# Reading a minibinder interface on a bacterial L,D-transpeptidase domain

The surface covered by this binder ran across several strands, their adjoining loops and nearby helices, mixing prolines, valines and aromatic rings with arginines and lysines. It belonged to a bacterial L,D-TPase catalytic domain-containing protein. The binder had 65 residues, arranged as three helices and a C-terminal tail.

Target sequence: MLDLVASLVVDLSDQKLTVYNSNHDVVRVIPVSTGKASTPTPIFDTKVFTKYRAVTLRGRTYTVPGVPYTMCVSANEAICMHAAPWQENAGKAFGVPRSNGCVRMPLAHARWLFENTPKGTPVSIQA

Starting binder: SSLEEKERMIEYYIQQYQKENPDFAEAVAALEEDSEEAVEELLKHAGGFWELLGEDEDEFGIPLF

Predicted starting complex, target first:
């Protein structure tokens, strides 16, 4: 049986997330916004550890409620992939680094990816 | 530090927004249901919230994930 989503590659240089199926075909290329130079997204091979349809993300002194379609790719949940509707609402294009380290994507893509990506899916974050 | 001050201001505005917008606060609370209906209800009420956070990446790109 063909798995629609079998692995994910985040290309930091191109600001794209590529979705591969179990035949190694490209299913989708998603424009993303990863960490700014001052707060870079780390380069590493990992997997989807946790999934939240919507989550309150908490910093030290603030919280952002209702971040939709979040999939964390580090066990401590410091690095996650998610929708960024605040970025879309501001008219700021994806394909440019903007975050404090997470992988932001357009809402419709984040929903699709969330619905089709099992926990444990390999994720490679590359230069 | 300046970053810590910005983070405190963001938290204050988020808390004030929820006090002033009970439909949004209720939609956030309903997210515990982990359902598409809860997400759709949140998004229905979130437009003003996203405007509050803005998207000046110099000011909020660091505090937001």
């Amino acid at each position: 049986m063909l798995d629609l989503v079998a692995s994910l590659v985040v290309d930091l240089s191109d600001q794209k997330l590529t979705v591969y199926n179990s035949n190694h075909d490209v299913v989708r290329v998603i424009p993303v916004s990863t960490g700014k130079a001052s707060t870079p997204t780390p380069i590493f091979d990992t997997k989807v550890f946790t999934k939240y349809r919507a989550v309150t993300l908490r910093g030290r002194t603030y919280t952002v409620p209702g971040v939709p379609y979040t999939m964390c790719v580090s066990a401590n949940e410091a690095i996650c992939m998610h929708a960024a509707p605040w970025q879309e609402n501001a008219g700021k294009a994806f394909g440019v680094p903007r975050s404090n380290g997470c992988v932001r994507m357009p809402l419709a893509h984040a929903r699709w990816l969330f619905e089709n990506t099992p926990k444990g899916t390999p994720v490679s974050i590359q230069a | 530090s300046s970053l810590e001050e910005k983070e405190r201001m963001i938290e204050y505005y988020i808390q004030q927004y929820q006090k002033e917008n009970p439909d949004f606060a209720e939609a956030v609370a309903a997210l515990e249901e982990d359902s598409e209906e809860a997400v759709e209800e949140l998004l229905k009420h979130a437009g003003g919230f996203w405007e509050l956070l803005g998207e000046d990446e110099d000011e909020f790109g660091i505090p937001l994930f």

All structures and binding outcomes here were computed, and none was checked by experiment. At each step, a script made one or more swaps in the best binder so far, which I call the baseline.

## The tail and the helices beside it

The first step combined Ser35Trp, Leu42Asn, Trp50Leu and Leu64Tyr. Ser35 had grazed target Arg53, Leu42 had rested on target Gly66, Trp50 had covered target Pro85, Trp86 and Asn89, and Leu64 had also leaned on that Trp86. The prediction was that these swaps may render the binder far less potent at binding than the baseline. No reliable pose emerged. Losing hydrophobic bulk from helix 3 was a plausible cause, but no single swap could be blamed, and the starting design stayed.

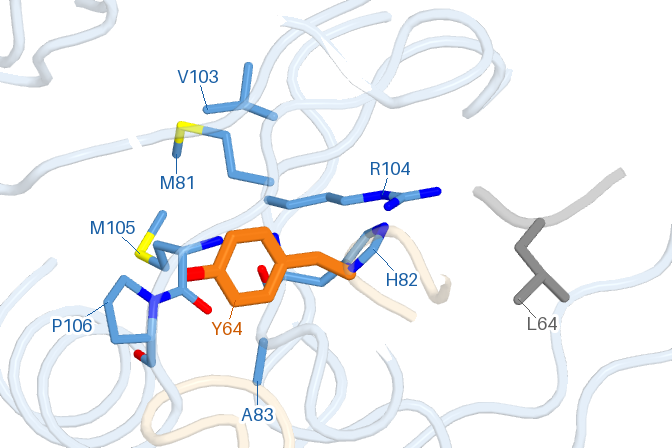
Leu64Tyr laid onto the earlier pose near target His82, Val103 and Arg104, with the old side chain gray, the new one orange and target residues blue. In every panel, a dashed line is a polar contact in that particular model; some don't hold up in repeat predictions, and the text doesn't count them.

Phe65Ile changed the binder's terminal residue, whose ring had lain against target Leu57 and Arg58 while its backbone hydrogen-bonded to Arg104. Per the model, binding moved sharply upward. The isoleucine kept the backbone bond and the Leu57 contact, and also reached target Val64, Val67, His82 and Trp86. A compact aliphatic side chain probably settled into this largely hydrophobic pocket more easily than a flat ring. The swap was carried forward.

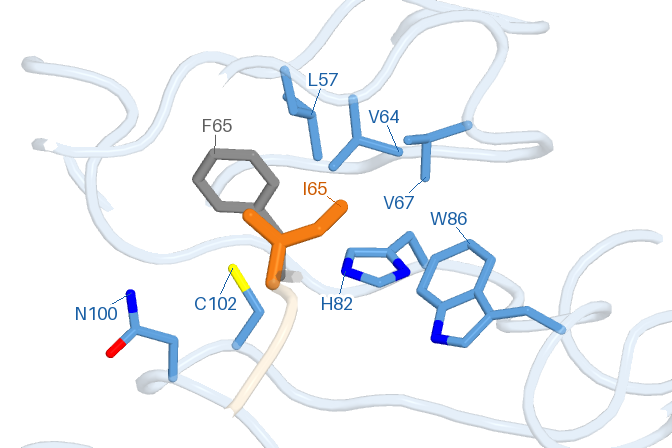
Phe65Ile among target Leu57, Val64, Val67, His82 and Trp86.

Next came Ile14Phe in helix 1, where the isoleucine had sat against target Pro65. The model's output was impaired binding. The phenylalanine kept Pro65 and added target Leu57, but the pose shifted: binder Glu7 lost its hydrogen bond to target Thr61, and binder Val28 came off Pro65. The larger ring seemed to gain its contact by displacing other parts of the binder, so Ile14 stayed.

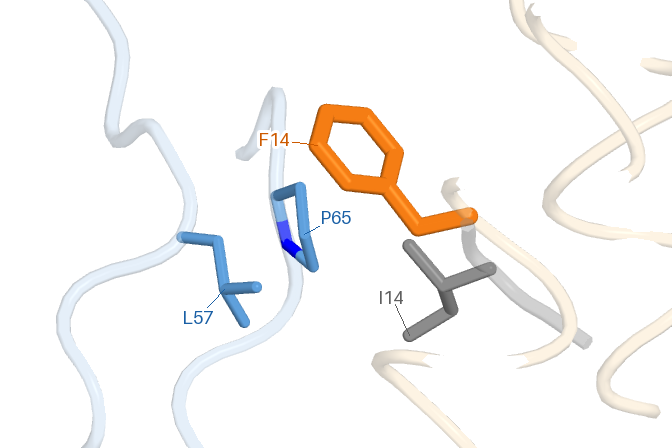
Ile14Phe beside target Leu57 and Pro65, with the old binder laid onto the new pose.

Pro63Gly replaced a tail proline that had touched target Lys36, Ser99 and Asn100 and made a backbone hydrogen bond to Tyr62. When it was introduced, the modelled complex was much tighter. The glycine itself only brushed the target, but the backbone of binder Ile65 now bonded to target Tyr62, and binder Trp50 traded target Asn89 for Pro68. Removing proline's backbone restraint may have let the tail seat more comfortably. This became the baseline.

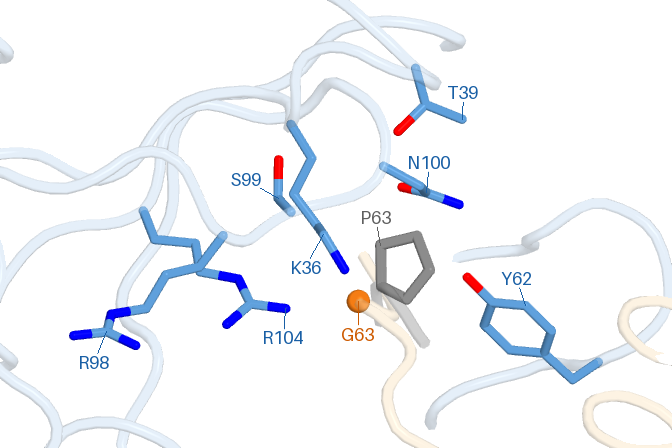
Pro63Gly near target Lys36, Tyr62, Ser99 and Asn100.

## The helical face

Val28His altered a helix 2 residue that had rested on target Pro65. Predicted affinity was greatly reduced, and the valine stayed. The histidine still touched Pro65 and even added hydrogen bonds to target Thr56 and the Gly66 backbone, so the contacts alone did not explain the drop. Stripping water from a bigger, polar ring may have cost more than those bonds repaid.

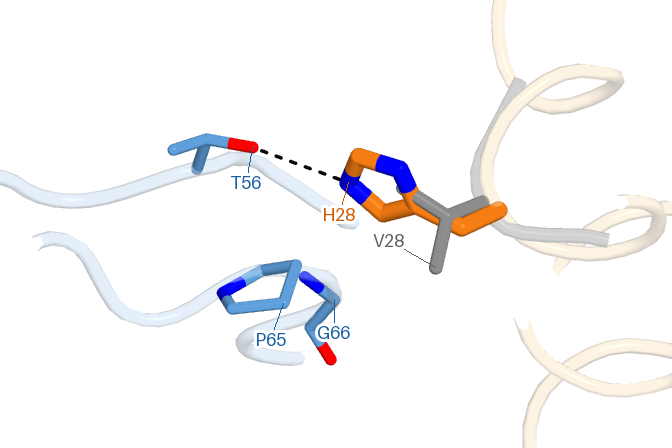
Val28His with target Thr56, Pro65 and Gly66.

Leu3Glu sat near the start of helix 1, where the leucine had only skimmed target Arg60. In the model, the variant performed on par with the baseline and was not adopted. The glutamate was just as marginal and formed no salt bridge, suggesting that an opposite charge adds little unless it is held close to its partner.

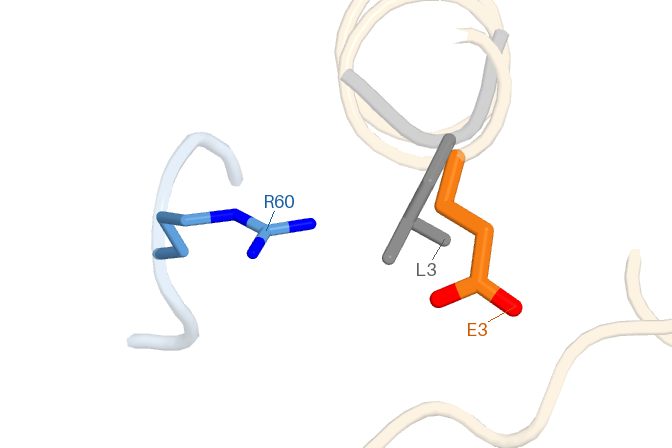
Leu3Glu near target Arg60.

Trp50Met exchanged the helix 3 tryptophan that had spanned target Pro68, Pro85 and Trp86. The computed result suggested that it may leave the binder less potent at binding. Methionine retained Pro85 and Trp86 and picked up target Asn89, but let go of Pro68. A broad, rigid indole likely covered this proline-rich patch better than a flexible chain, and Trp50 remained.

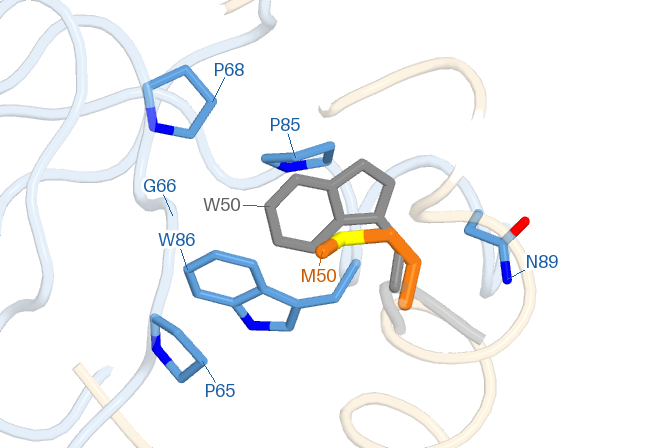
Trp50Met against target Pro68, Pro85, Trp86 and Asn89.

## The terminal pocket and the surrounding surface

Glu4Gln, Glu36Ala, Leu42Lys and Ile65Lys came together. Glu4 had lightly touched target Arg60 and Thr61, while Glu36 had formed salt bridges with target Arg53 and Arg111 and a hydrogen bond with Tyr69. Leu42 had lain on target Gly66, and Ile65 had filled the pocket. According to the model, binding moved steeply downward, and the set was dropped. With no dependable pose, the causes remained guesses: removing an acid from between arginines and putting a charge into a hydrophobic pocket were both plausible.

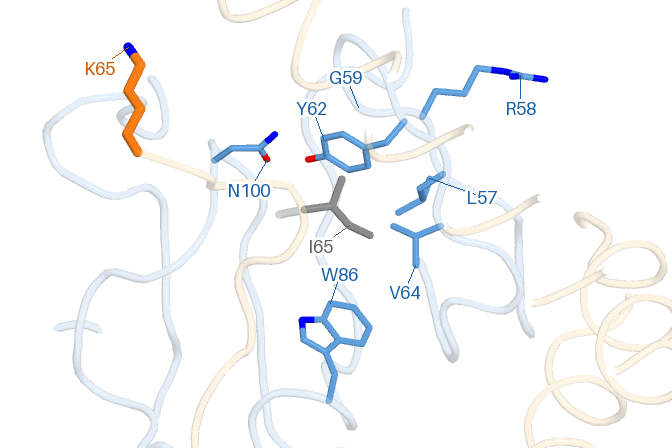
Ile65Lys laid onto the earlier pose among target Leu57, Tyr62, Val64 and Trp86.

Gln18Met changed another helix 1 residue in contact with target Pro65. The model returned essentially unaltered binding. Methionine touched the same proline, while binder Phe24 lost its contact there. Any benefit from the greasier side chain may have been offset by that loss, and Gln18 was retained.

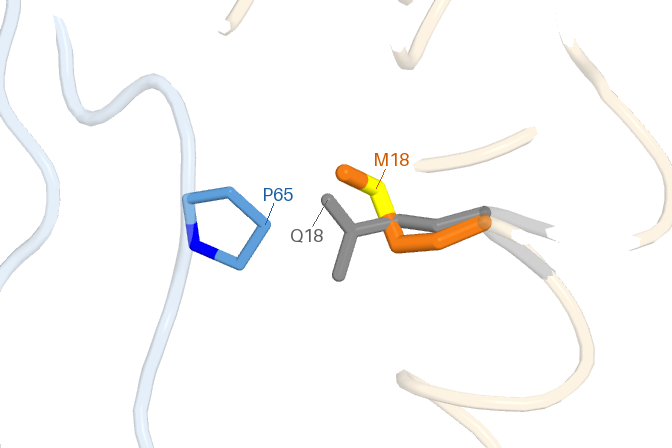
Gln18Met beside target Pro65.

Ile65Leu rearranged the branching of the side chain lodged among target Leu57, Tyr62, Val64, Val67, His82 and Trp86. With this swap, the predicted complex was about as tight as before. Leucine gave up Val67 and His82, but its backbone bonded to the backbone of target Asn100, Gly101 and Cys102. The pocket apparently accepted either aliphatic shape at this size. The baseline kept isoleucine.

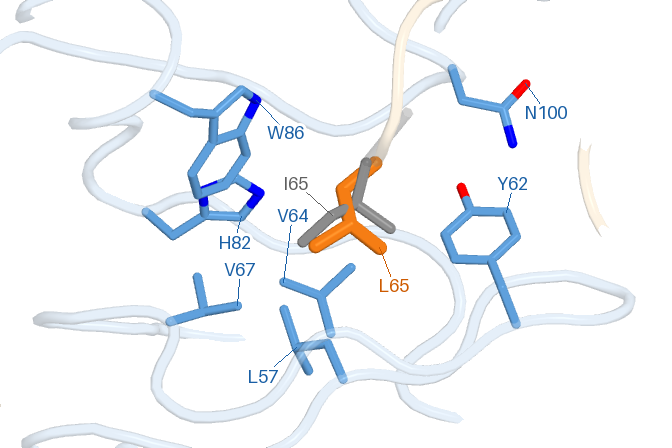
Ile65Leu among target Leu57, Tyr62, Val64, Trp86 and Asn100.

Ile62Trp enlarged a tail residue that had made only glancing contact with target Lys36. Computed affinity fell markedly, and the swap was discarded. The tryptophan found no stable partner, and binder Ile65 stopped packing against target Tyr62. The added bulk may have disturbed how the tail lay, though the visible change was small for such a loss.

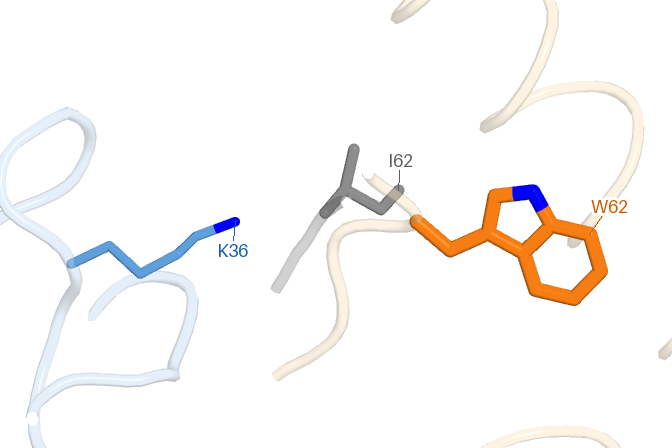
Ile62Trp near target Lys36.

## Along helix 3

One step joined Val39Ile, Glu40Gln, Leu43Val and Ile65Trp. Val39 had pressed on target Arg53 and Tyr69, Glu40 had lacked a steady partner, Leu43 had grazed target Pro68 and Leu107, and Ile65 had occupied the pocket. The variant was predicted to perform far worse than the baseline and was set aside. The helix positions all gained contacts, including a hydrogen bond from Gln40 to target Tyr69, but Trp65 missed target Val67 and His82. An oversized ring there would fit the earlier phenylalanine result, although this step did not isolate it.

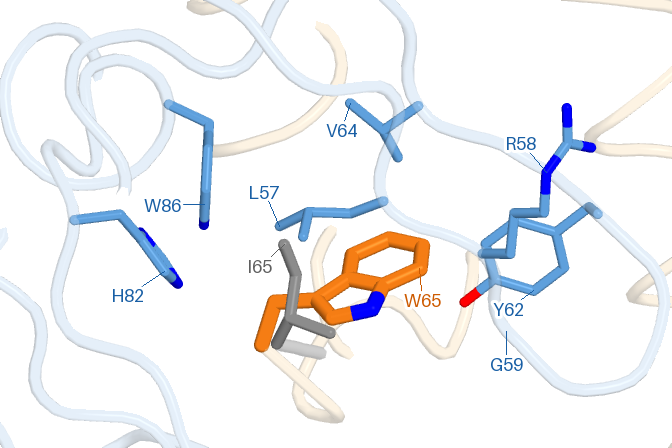
Ile65Trp with target Leu57, Tyr62, Val64, His82 and Trp86.

Another step joined Tyr17Phe, Ser35Thr, Leu43Phe and Gly54Asp. Tyr17 had made no lasting contact, and the others had only brushed the target: Ser35 at Arg53, Leu43 at Pro68 and Leu107, and Gly54 at Trp86. By prediction, the set may render the binder more potent at binding. Phe43 now lay against target Pro68, Pro85 and Leu107, while Asp54 met target Trp86 and Ala90 and formed a salt bridge with Lys92. Phe17 and Thr35 remained peripheral. Fuller hydrophobic coverage and the new charge pair were likely contributors, though their shares could not be separated. All four swaps entered the baseline.

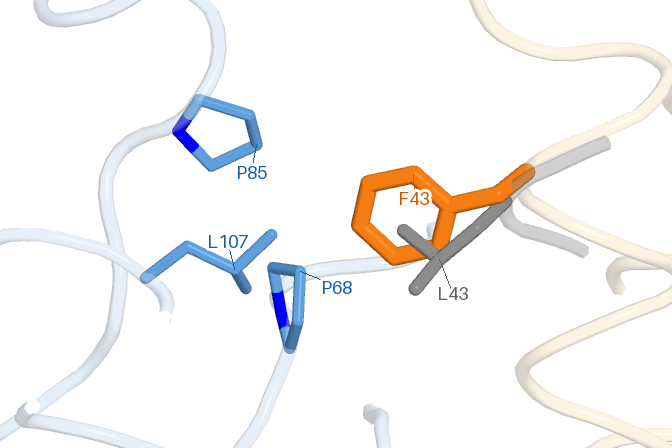
Leu43Phe with target Pro68, Pro85 and Leu107.

## Around the target's lysines and arginines

Gly61Tyr added a side chain where the binder's backbone had hydrogen-bonded to target Lys36. Modelled binding moved far downward. The tyrosine merely skimmed Lys36, the bond disappeared, and the pose shifted, breaking the salt bridge between binder Glu7 and target Arg60. Glycine probably allowed a turn into the tail that tyrosine could not easily adopt, and it stayed.

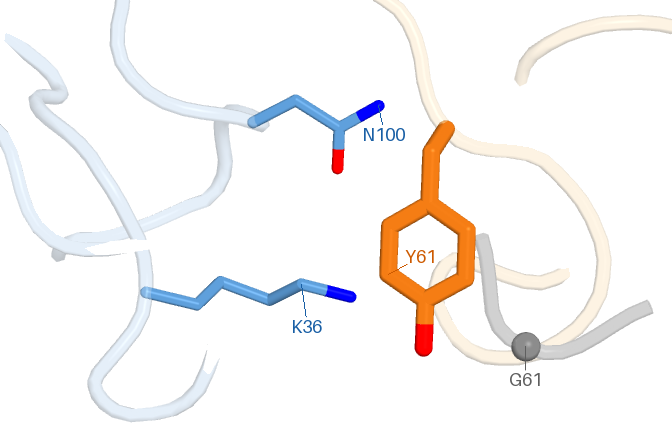
Gly61Tyr near target Lys36 and Asn100, with the old binder laid onto the new pose.

Val39Ala trimmed a helix 3 residue that had leaned on target Arg53. The model reported impaired binding, so valine was kept. Alanine still touched Arg53, and binder Phe43 gained target Ala54 and Tyr69. However, binder Asp34 no longer packed against Arg53, nor binder Ile10 against target Tyr62. The smaller side chain may have let the helices settle less favorably.

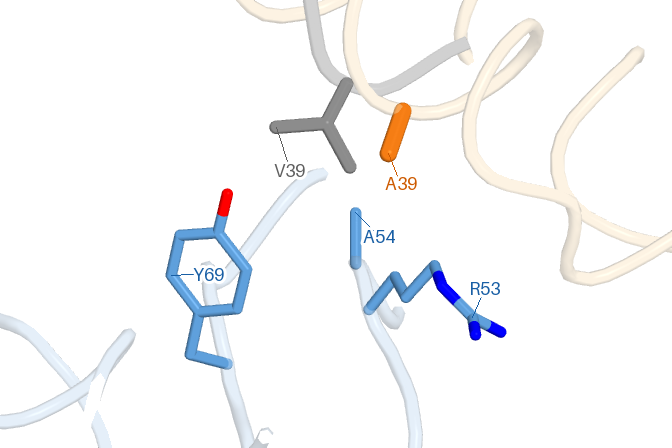
Val39Ala beside target Arg53, Ala54 and Tyr69.

Asp58Glu lengthened a helix 3 acid that had paired with target Lys92. Once it was introduced, the computed complex was scarcely different. Glutamate made the same salt bridge, presumably because the flexible lysine could meet either length. Asp58 stayed in the baseline.

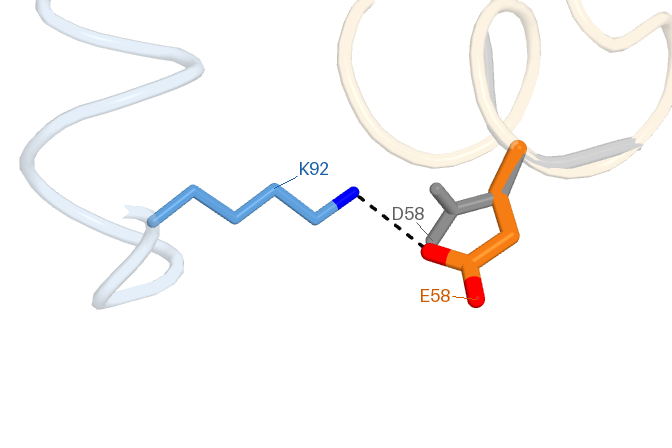
Asp58Glu with target Lys92.

Leu3Tyr, Glu7Asp, Glu36Arg and Phe43Ile were made together. Leu3 had grazed target Arg60, and Glu7 had engaged target Arg60, Thr61 and Tyr62. Glu36 had bridged target Arg53 and Arg111, and Phe43 had covered target Pro68, Pro85 and Leu107. Expected affinity was severely reduced, and the swaps were rejected. The binder could not be placed with confidence. An arginine facing arginines suggested repulsion, but the shorter acid and the lost ring could also have mattered.

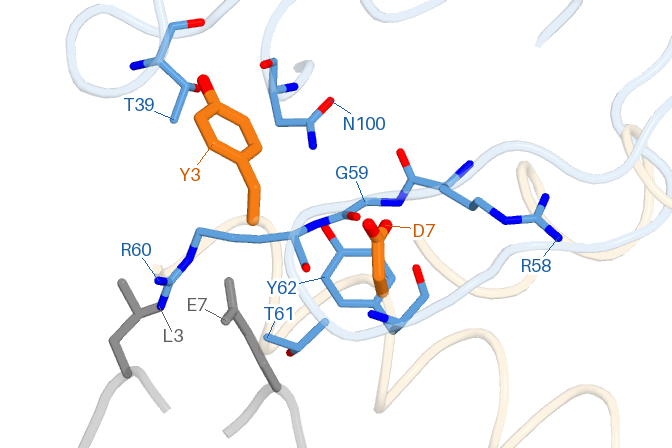
Glu7Asp and Leu3Tyr laid onto the earlier pose near target Arg60, Thr61 and Tyr62.

## The interface as a whole

The best design carried Tyr17Phe, Ser35Thr, Leu43Phe, Gly54Asp, Pro63Gly and Phe65Ile. It had a confidently modelled interface and was predicted to bind far better than the start.

Final binder: SSLEEKERMIEYYIQQFQKENPDFAEAVAALEEDTEEAVEELFKHAGGFWELLDEDEDEFGIGLI

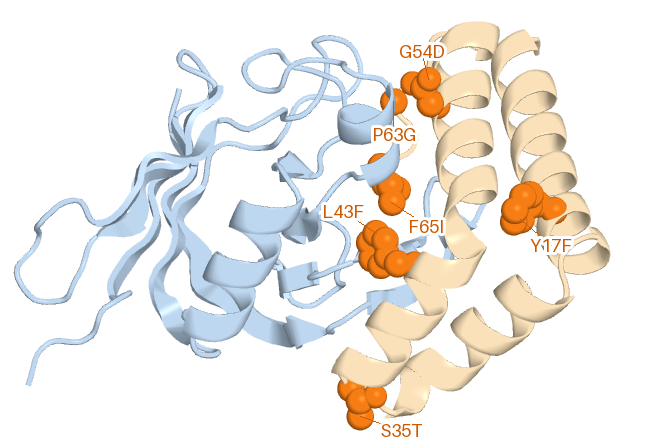
The final complex, with the target pale blue, the binder pale orange and side chains that differ from the start as orange spheres.

The predictions favored a tail ending in isoleucine or leucine at binder position 65, seated among target Leu57, Val64 and Trp86, with glycines at binder positions 61 and 63 leading into it. On helix 3 they preferred tryptophan to methionine at 50, over the target's Pro68 and Pro85, and valine to alanine at 39. Phe43 and Asp54 were favored as part of a group. Around target Pro65, the moderately sized aliphatic side chains of binder Ile14 and Val28 did better than rings.

The favored design also faced the target's basic residues with acids: Glu7 at Arg60, Glu36 at Arg53 and Arg111, Glu57 at Arg104, and Asp54 and Asp58 at Lys92, though none of these charges was removed on its own. The predictions argued against bulky aromatics at binder positions 61, 62 and 65 and, less directly, against positive charge at 36 or 65. Extra local contacts were a poor guide by themselves, particularly when they came at the expense of contacts elsewhere.